Side-chain swaps in an antibody Fv against a nucleoside triphosphate pyrophosphatase

Target, a nucleoside triphosphate pyrophosphatase from Pseudomonadota: MTHKIILASGSEGRKQQLTRAGIAFDIKKPDVDEEAIALEHQGASLRDVAEHLAVAKGLAVSEKHPNAVVIAGDQICALGTEVLHKPMTNQNAVMQLEHLQGKTHHLHTSAAICKGGEVLWQFATTTALHMRELSLDEIENYVAQDDVRHCCGSYKIEGQGMRLFQRIDGDQFAIEGLPILDVVNTLYEYKFIGL

Starting Fv: VH: EVQLVESGGGLVQPGGSLRLSCATSGFFLWAHRMSWVRQAPGKGLVWIGEVKPLSGTTNYTPSLKDQFTISRDNAKNTLYLQMNSLRAEDTAVYYCTRFRYVKDVVLLENDIYWGQGTLVTVSS VL: DIQMTQSPSSLSASVGDRVTITCRASQDIDDYLNWYQQKPGKAPKLLIYYADNLASGVPSRFSGSGSGTDFTFTISSLQPEDIATYYCQQFDSTPITFGQGTKLEIK

Modelled complex:
């Protein structure tokens, strides 16, 4: 039986990851209050919060589309316990990179697969990103090359953003928004996709 | 590790009320289908009802619907069974369960957990 | 409500015997049926899920078969530790229902 796959996200990075994996999918944005959910779980680790959000998004879409295989994700960019948000402007992107340069920050990336209003699988992983020391001129030159206004951390690893880092520890695919290898492996094991 | 631990059973007089608790750990309580099942001494298993993931919508065996209420406190990771107007035939071991069931899927294993049970005795 | 009729109600067999227990559903439940083992004073233990899949850590002498309305549970060579009551359970629709149980004893 061919399974309909829904991505419960509007994220371009997540769409591109599934597209590059050759997975056909429809998009349905989840109707959940992410800020309320994150606030309710402030005492949990940021990795746990990210996992919680992915599960909530997946269940919300799965309840409305019970026959579909639903893939959901979440990602929290953090410097220690400080949560970093999208800069929204080039000026804010420069300021955020000045804050991150010479430091290690973390991406807590999560995914969930749901069907029939049930969680089939949930996952979270943490990637450590070791940014080189950067001058203001170097930061301004990078922001001129990549449009990072909508990227937490103000970089695109798939663009020129890899130049910012001395070392990346953990799952590098997760940086774009989904732990795509773990997602694909799970879809394969459940026979939702083949080769 | 997923754990389910029931408590609150004991002796209660006919017509009385009792609230059972199921302490949960190792998973997000609100994200999973949780149920109560009972077993009278020497008898079979009877499903009482469930609370659904996320929404918290409850569903009950129709004959038990007016007597039992299932609720959860996500902050305390605790599932509850409120039992009212108890009668002798409500004497049973009460189990808390986490049960996942999905249709039209090749599954590796149906993920099912049972607590140890708590005995409720309804007697004058 | 889906009624599950389990046969026999009780059974005595010798060590090494093949034991067969049946379960009939009042309507088509596809393969949405589990088998449990319950020993006195313990919670039920899952043995077989989706009619014919062996649960983790369960000995291979246990097996299940069937679909639709008629299901069979088999112990290929009975062991002393298999003394228990066995239940089928449908999960096709709510309310979730169980067979009445089969009490298995060793002769």
């Amino acid at each position: 039986m061919t399974h309909k796959i829904i991505l419960a996200s509007g994220s371009e990075g997540r769409k591109q990851q599934l597209t590059r994996a050759g997975i056909a999918f429809d998009i349905k944005k989840p109707d959940v209050d992410e800020e309320a959910i994150a606030l309710e779980h402030q005492g949990a680790s940021l990795r746990d919060v990210a996992e919680h959000l992915a599960v909530a998004k997946g269940l919300a879409v799965s309840e409305k589309h019970p026959n579909a295989v639903v893939i959901a994700g979440d990602q929290i960019c953090a410097l220690g316990t400080e949560v970093l948000h999208k800069p929204m402007t080039n000026q804010n992107a420069v300021m955020q990179l000045e804050h991150l340069q010479g430091k290690t920050h973390h991406l807590h990336t999560s995914a969930a697969i749901c069907k029939g209003g049930e969680v089939l699988w949930q996952f979270a992983t943490t990637t450590a990103l070791h940014m080189r020391e950067l001058s203001l001129d170097e930061i301004e030159n990078y922001v001129a090359q990549d449009d990072v206004r909508h990227c937490c951390g103000s970089y695109k690893i798939e663009g020129q953003g890899m130049r910012l880092f001395q070392r990346i520890d953990g799952d590098q695919f997760a940086i774009e928004g989904l732990p795509i290898l773990d997602v694909v492996n799970t879809l394969y094991e459940y026979k939702f996709i083949g080769l | 590790e997923v754990q389910l631990v029931e408590s609150g059973g004991g002796l209660v007089q006919p017509g009385g009320s009792l609230r059972l608790s199921c302490a949960t750990s190792g998973f997000f309580l609100w994200a999973h289908r949780m149920s109560w099942v009972r077993q009278a001494p020497g008898k079979g298993l009877v499903w009482i009802g469930e609370v659904k993931p996320l929404s918290g919508t409850t569903n009950y065996t129709p004959s038990l619907k007016d007597q039992f209420t299932i609720s959860r406190d996500n902050a305390k990771n605790t599932l509850y069974l409120q039992m009212n107007s108890l009668r002798a035939e409500d004497t049973a071991v009460y189990y808390c369960t986490r049960f996942r069931y999905v249709k039209d899927v090749v599954l590796l294993e149906n993920d099912i957990y049972w607590g140890q049970g708590t005995l409720v005795t309804v007697s004058s | 409500d889906i009624q599950m009729t389990q046969s026999p109600s009780s059974l005595s067999a010798s060590v090494g015997d093949r034991v067969t227990i049946t379960c009939r559903a009042s309507q088509d439940i596809d393969d949405y049926l589990n088998w449990y083992q319950q020993k006195p004073g313990k919670a039920p233990k899952l043995l077989i899920y989706y009619a014919d899949n062996l649960a983790s850590g369960v000995p291979s002498r246990f097996s299940g078969s069937g679909s639709g309305t008629d299901f069979t549970f088999t112990i290929s060579s009975l062991q002393p530790e298999d003394i228990a009551t066995y239940y089928c359970q449908q999960f096709d629709s709510t309310p979730i229902t169980f067979g009445q149980g089969t009490k298995l004893e060793i002769k």

The site comprised a target helix running through Glu51 to Glu63, a strand-and-loop segment from Lys115 to Leu120, and Tyr190 to Phe192 near the C-terminus. The three heavy-chain CDR loops covered it, with no steady light-chain contact. Numbering is sequential along each chain. All structures and binding outcomes were computed predictions, not measurements. Each step modified the baseline, the best design up to that point.

Step 1 made heavy p.Phe28Tyr in CDR-H1, where phenylalanine lay against target Glu51 and His52. The predicted takeaway was that binding held steady, and the baseline stayed. Tyrosine lost Glu51 but kept His52, suggesting that the added hydroxyl offered little.

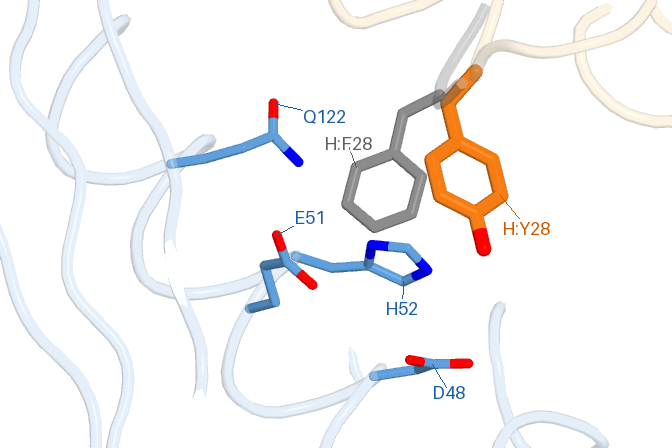
Heavy p.Phe28Tyr near target Glu51 and His52, with the old side chain gray, the new one orange and target residues blue. Only one of the repeated predictions is pictured each time, with dashes for its possible hydrogen bonds; some don't hold up in repeat predictions, and the text doesn't count them.

Step 2 combined heavy p.Phe28Lys, p.Arg33Lys and p.Leu107Met. Besides the Phe28 contacts, Arg33 formed a salt bridge with target Glu118, and Leu107 grazed Tyr190. Versus the baseline, this variant was probably the weaker binder and was dropped. Lys28 paired with target Glu51, Lys33 kept its bridge, and Met107 found no steady partner. Lost packing on His52 may have outweighed the new charge pair, though no swap was isolated.

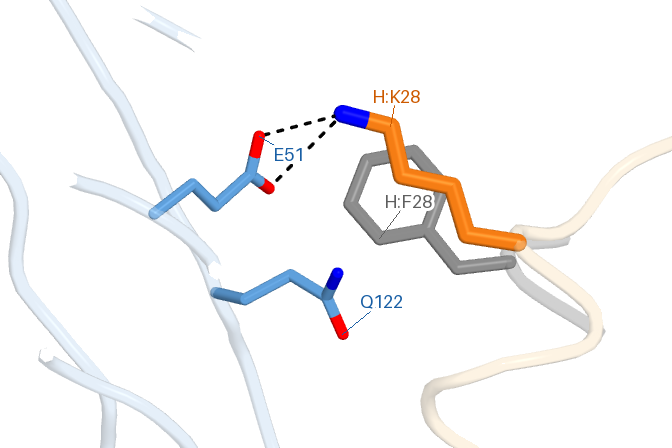
Heavy p.Phe28Lys near target Glu51 and Gln122, with the old binder laid onto the new pose.

Step 3 joined heavy p.Phe28Tyr with p.Arg33Tyr and p.Lys103Val. Phe28 touched target Glu51 and His52, Arg33 paired with Glu118, and the Lys103 backbone hydrogen-bonded to Lys115. Per the model, binding fell sharply, and the variant could not be placed reliably. Since Tyr28 alone had been tolerated, suspicion fell on the two lost positive side chains.

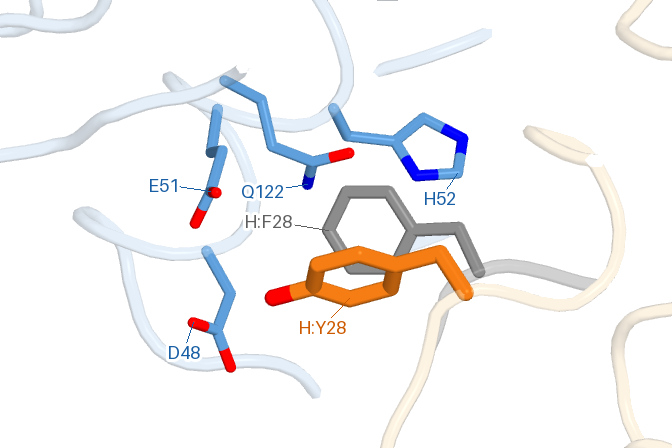
Heavy p.Phe28Tyr near target Glu51 and His52, with the variant laid onto the earlier design's pose.

Step 4 made heavy p.Pro53Arg in CDR-H2, where proline rested on target Leu59. The upshot was a large predicted deterioration in binding. Arginine kept Leu59, formed a salt bridge with Glu63 and hydrogen-bonded to the Gly117 backbone. However, heavy Leu54 came off Leu59 and Ala60, and heavy Lys103 lost its bond to Lys115. The compact, rigid proline probably helped seat the loop.

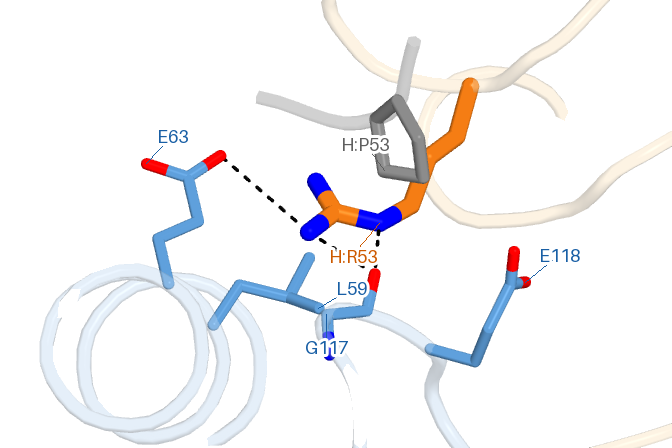
Heavy p.Pro53Arg among target Leu59, Glu63, Gly117 and Glu118.

Step 5 made heavy p.Arg100Asn in CDR-H3. Arginine lay along target Glu118 and hydrogen-bonded to the Leu120 backbone. Against the baseline, this was probably a far weaker binder, and the model gave no dependable complex. Short, neutral asparagine presumably could neither reach the strand nor complement its acidic side chain.

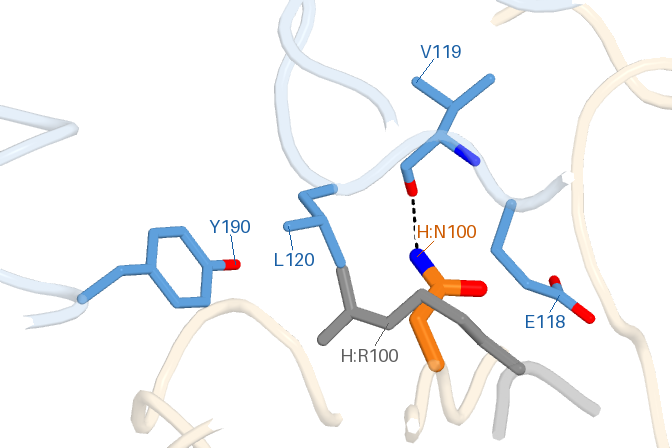
Heavy p.Arg100Asn near target Glu118, Val119 and Leu120.

Step 6 made heavy p.Val106Leu, at a CDR-H3 position touching target Lys191. Modelled binding moved neither up nor down, so valine stayed. Leucine made the same contact, and its extra carbon apparently added nothing useful.

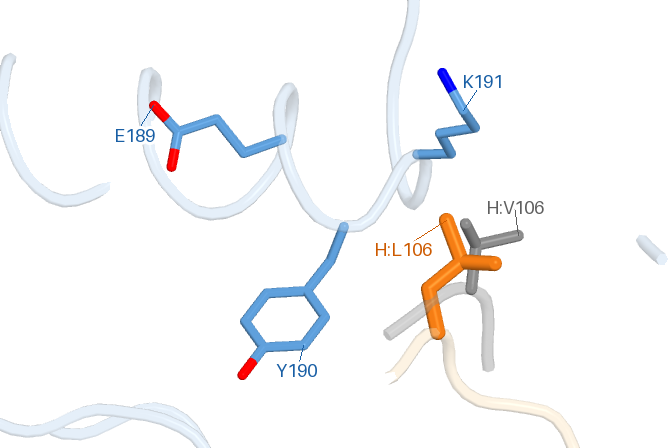
Heavy p.Val106Leu beside target Glu189, Tyr190 and Lys191.

Step 7 combined heavy p.Phe28Ile, p.Val106Pro and p.Leu107Arg. The old residues met target Glu51 and His52, Lys191 and, faintly, Tyr190, respectively. The predicted result was improved binding, and all three swaps entered the baseline. Ile28 packed on target His41 and His52, and heavy Trp30 gained packing and a hydrogen bond with His41. Pro106 had no steady contact, while Arg107 paired with target Glu189 despite sitting near the like-charged Lys191. Either the closer fit around His41 or the salt bridge could have helped; the swaps were not separated.

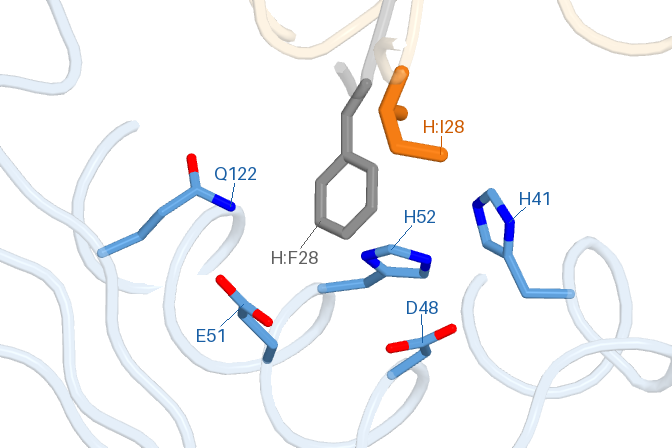
Heavy p.Phe28Ile near target His41, Glu51 and His52.

Step 8 made heavy p.Tyr101His, p.Lys103Pro and p.Arg107Glu. Tyr101 brushed target Glu118, Lys103 bonded to Lys115 through its backbone, and Arg107 paired with Glu189. Versus the baseline, the variant was likely the weaker binder and was set aside. His101 remained marginal, Pro103 lost the hydrogen bond, and Glu107 packed on Lys191 without forming a salt bridge. Proline's constrained backbone and the charge reversal near Glu189 were both plausible costs.

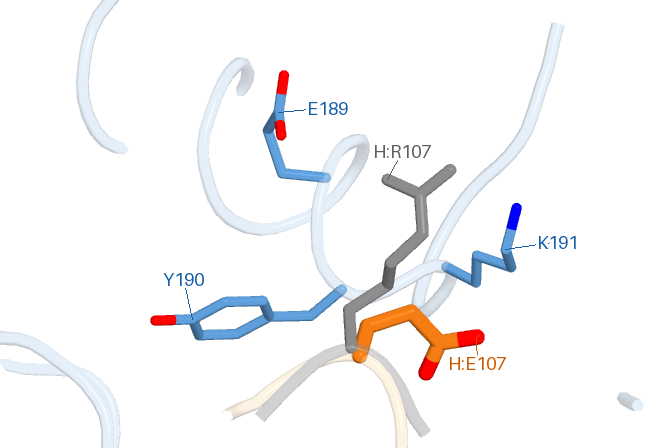
Heavy p.Arg107Glu beside target Glu189, Tyr190 and Lys191.

Step 9 made heavy p.Ala31Tyr in CDR-H1, where alanine only skimmed target Val55, Leu59 and Val119. Per the model, binding moved upward, and the swap joined the baseline. Tyrosine packed on His52, Val55 and Gln122 and hydrogen-bonded to His52. Its ring probably filled space that alanine had left open between helix and strand, outweighing the loss of heavy Trp30's packing on His41.

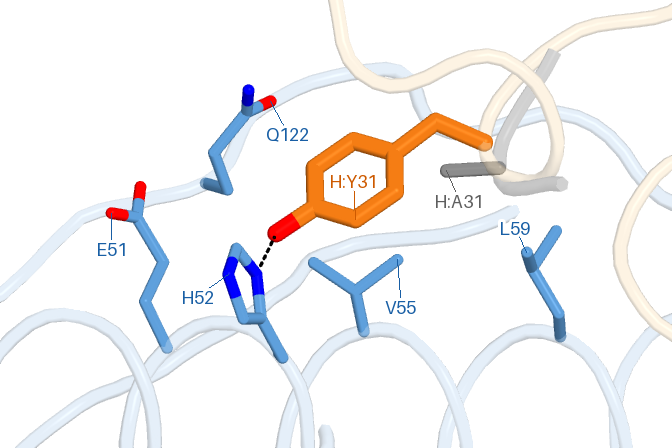
Heavy p.Ala31Tyr among target His52, Val55, Leu59 and Gln122.

Step 10 combined heavy p.Ile28Leu, p.Arg33Lys and p.Ser55Tyr. Ile28 touched target His41 and His52, Arg33 paired with Glu118, and Ser55 hydrogen-bonded to Glu63. The takeaway was a predicted deterioration, leaving the baseline unchanged. Leu28 and Lys33 preserved their contacts, whereas Tyr55 gave up Glu63 for Ala60 and the backbone of target Asp31. That made the bulky tyrosine the likeliest, though unproven, cause.

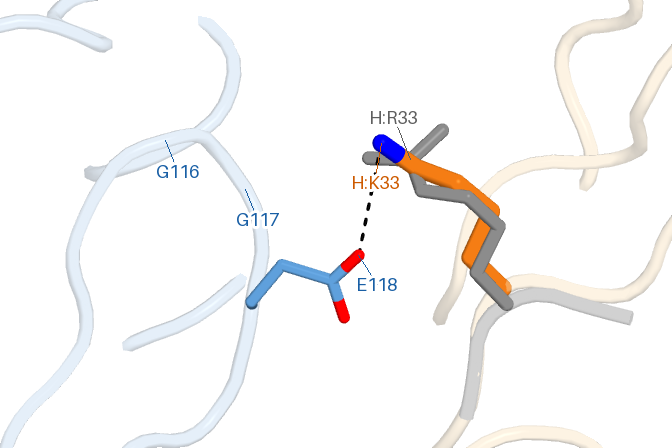
Heavy p.Arg33Lys near target Gly116, Gly117 and Glu118.

Step 11 made heavy p.Arg33Lys alone, replacing the arginine that packed and paired with target Glu118. This was probably an equally good binder, and arginine was retained. Lysine reproduced both interactions, suggesting that either positive side chain served and that step 10's loss involved the other swaps.

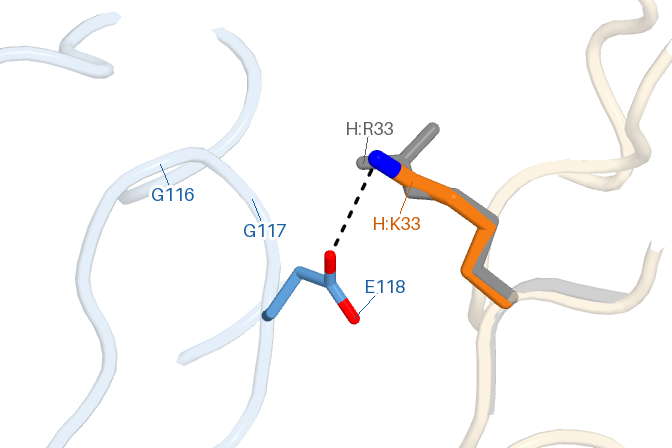
Heavy p.Arg33Lys with target Glu118 and neighbouring Gly116 and Gly117.

Step 12 made heavy p.Trp30Met, p.Leu54Tyr and p.Ser55Arg. Trp30 hydrogen-bonded to target His41 and covered His52, Val55 and Ala56; Leu54 lay on Ala56, Leu59 and Ala60; Ser55 bonded to Glu63. Modelled binding dropped steeply. Met30 held no steady contact, and heavy Tyr31 shifted, losing its bond to His52. Tyr54 added target Val32, and Arg55 paired with Glu63 but approached the like-charged Lys64. Losing the broad indole surface was a plausible cause, although the two larger CDR-H2 residues may have contributed.

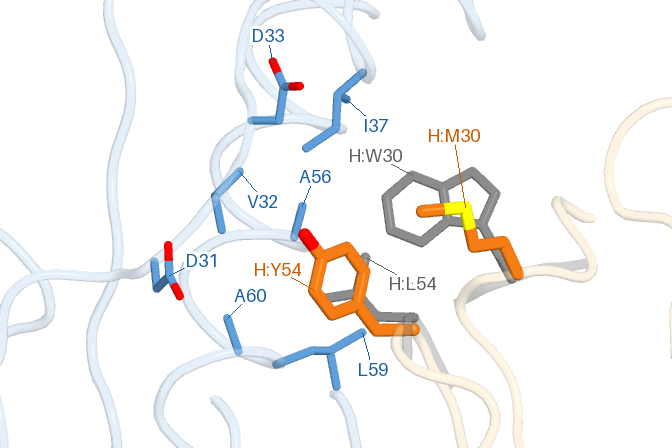
Heavy p.Leu54Tyr and p.Trp30Met near target Val32, Ala56, Leu59 and Ala60.

Step 13 combined heavy p.Tyr31Ala, p.Lys52Glu and p.Leu54Gly. Tyr31 engaged target His52, Val55 and Gln122, Lys52 grazed Glu63, and Leu54 covered Ala56, Leu59 and Ala60. Versus the baseline, this was predicted to be a much weaker binder. Ala31 and Gly54 scarcely reached the target, Glu52 had no steady partner, and heavy Ser55 lost Glu63. Stripping two packing side chains while placing an acid near Glu63 probably loosened the hold on the helix.

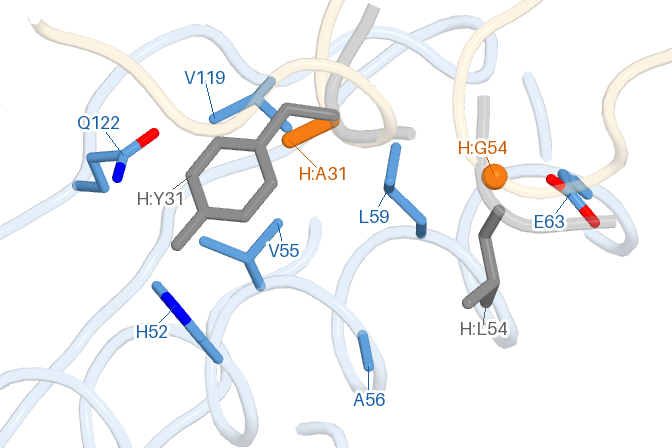
Heavy p.Tyr31Ala and p.Leu54Gly near target His52, Val55, Leu59 and Glu63.

Step 14 made heavy p.Thr57Gly in CDR-H2, where threonine only brushed target Glu63. Per the model, binding stayed level, and threonine was kept. Glycine made no steady contact, consistent with a peripheral position. Heavy Lys52 gained a salt bridge to Glu63 and heavy Asn74 a hydrogen bond to Glu40, without evident net benefit.

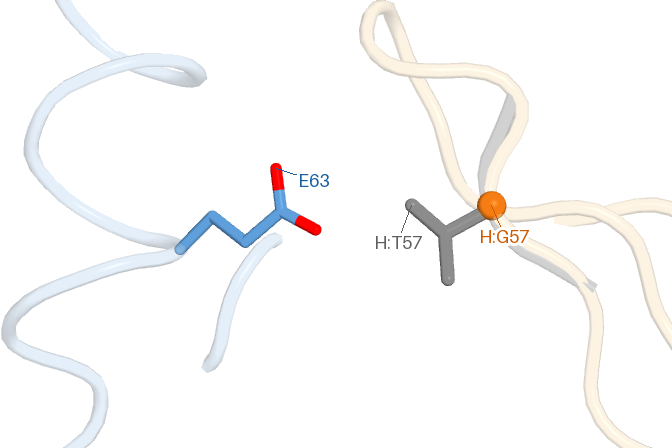
Heavy p.Thr57Gly near target Glu63.

Step 15 made heavy p.Tyr31Ala, p.Arg100Val and p.Arg107Leu. Tyr31 met target His52, Val55 and Gln122; Arg100 lay on Glu118 and now bonded to the Val119 backbone; Arg107 sat near Lys191, no longer paired with Glu189. The predicted outcome was a severe deterioration in binding. Ala31 and Val100 kept only glancing contacts, while Leu107 packed on Lys191. Steps 5 and 9 suggested that the losses at positions 31 and 100 mattered most.

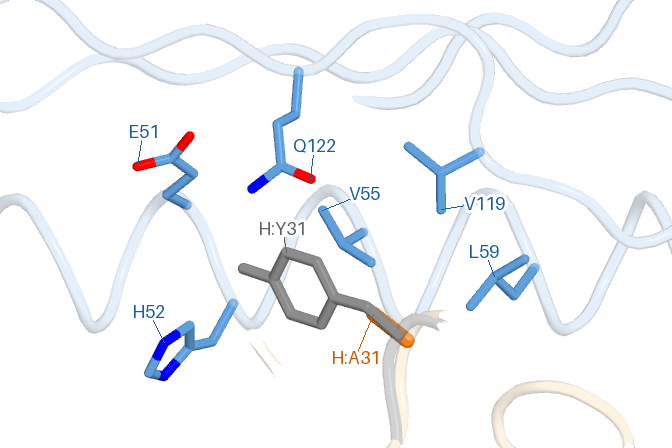
Heavy p.Tyr31Ala near target His52, Val55 and Gln122.

Step 16 made heavy p.Lys103Ser, at the residue whose backbone hydrogen-bonded to target Lys115. Against the baseline, this was probably a far weaker binder. Serine kept that bond, so the local contacts did not explain the loss. Elsewhere, heavy Trp30 traded its His41 hydrogen bond for packing, and heavy Arg33 stopped packing on Glu118. Lysine may have supported loop shape or overall charge.

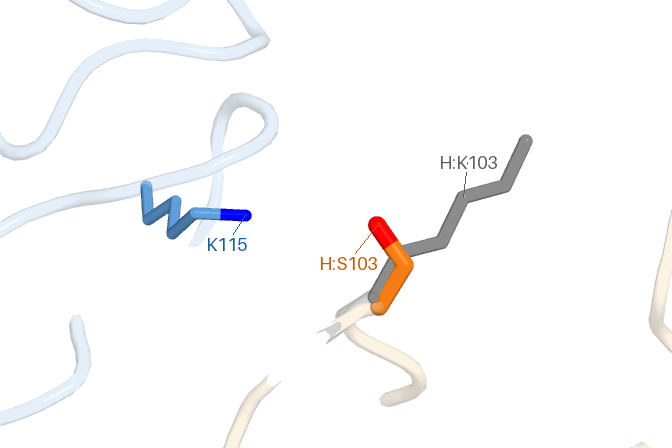
Heavy p.Lys103Ser beside target Lys115.

The best design was the baseline from step 9, carrying heavy p.Phe28Ile, p.Ala31Tyr, p.Val106Pro and p.Leu107Arg. It was predicted to bind far better than the start, with a confidently modelled interface.

Final Fv: VH: EVQLVESGGGLVQPGGSLRLSCATSGFILWYHRMSWVRQAPGKGLVWIGEVKPLSGTTNYTPSLKDQFTISRDNAKNTLYLQMNSLRAEDTAVYYCTRFRYVKDVPRLENDIYWGQGTLVTVSS VL: DIQMTQSPSSLSASVGDRVTITCRASQDIDDYLNWYQQKPGKAPKLLIYYADNLASGVPSRFSGSGSGTDFTFTISSLQPEDIATYYCQQFDSTPITFGQGTKLEIK

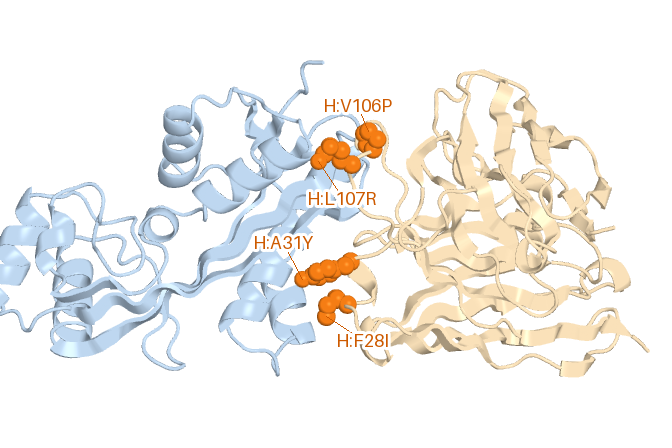
The final complex, with the target pale blue, the binder pale orange and side chains differing from the start as orange spheres.

Overall, the predictions favored close packing along the target helix. Heavy Tyr31, a large ring able to hydrogen-bond to target His52, was the only individually demonstrated gain. Beside it, the best design used aliphatic Ile28 and aromatic Trp30 around target His41 and His52, compact Pro53 and hydrophobic Leu54 over Leu59, and small, polar Ser55 at Glu63. At target Glu118, the predictions favored arginine or lysine at heavy 33 and the long reach of heavy Arg100. They also favored keeping heavy Lys103, for unclear reasons. Heavy Val102 on target Leu120, and Val105 and Leu108 on Tyr190, supplied hydrophobic contacts that were never varied. Heavy 57 and 106 appeared more tolerant, and the individual value of Arg107 remained uncertain.

The predictions argued against shrinking heavy 31, 100 or 103 and against arginine at 53. Designs that replaced Trp30 or Leu54, or enlarged Ser55, also fared worse, though only in combinations. New salt bridges did not rescue variants that lost packing on the helix.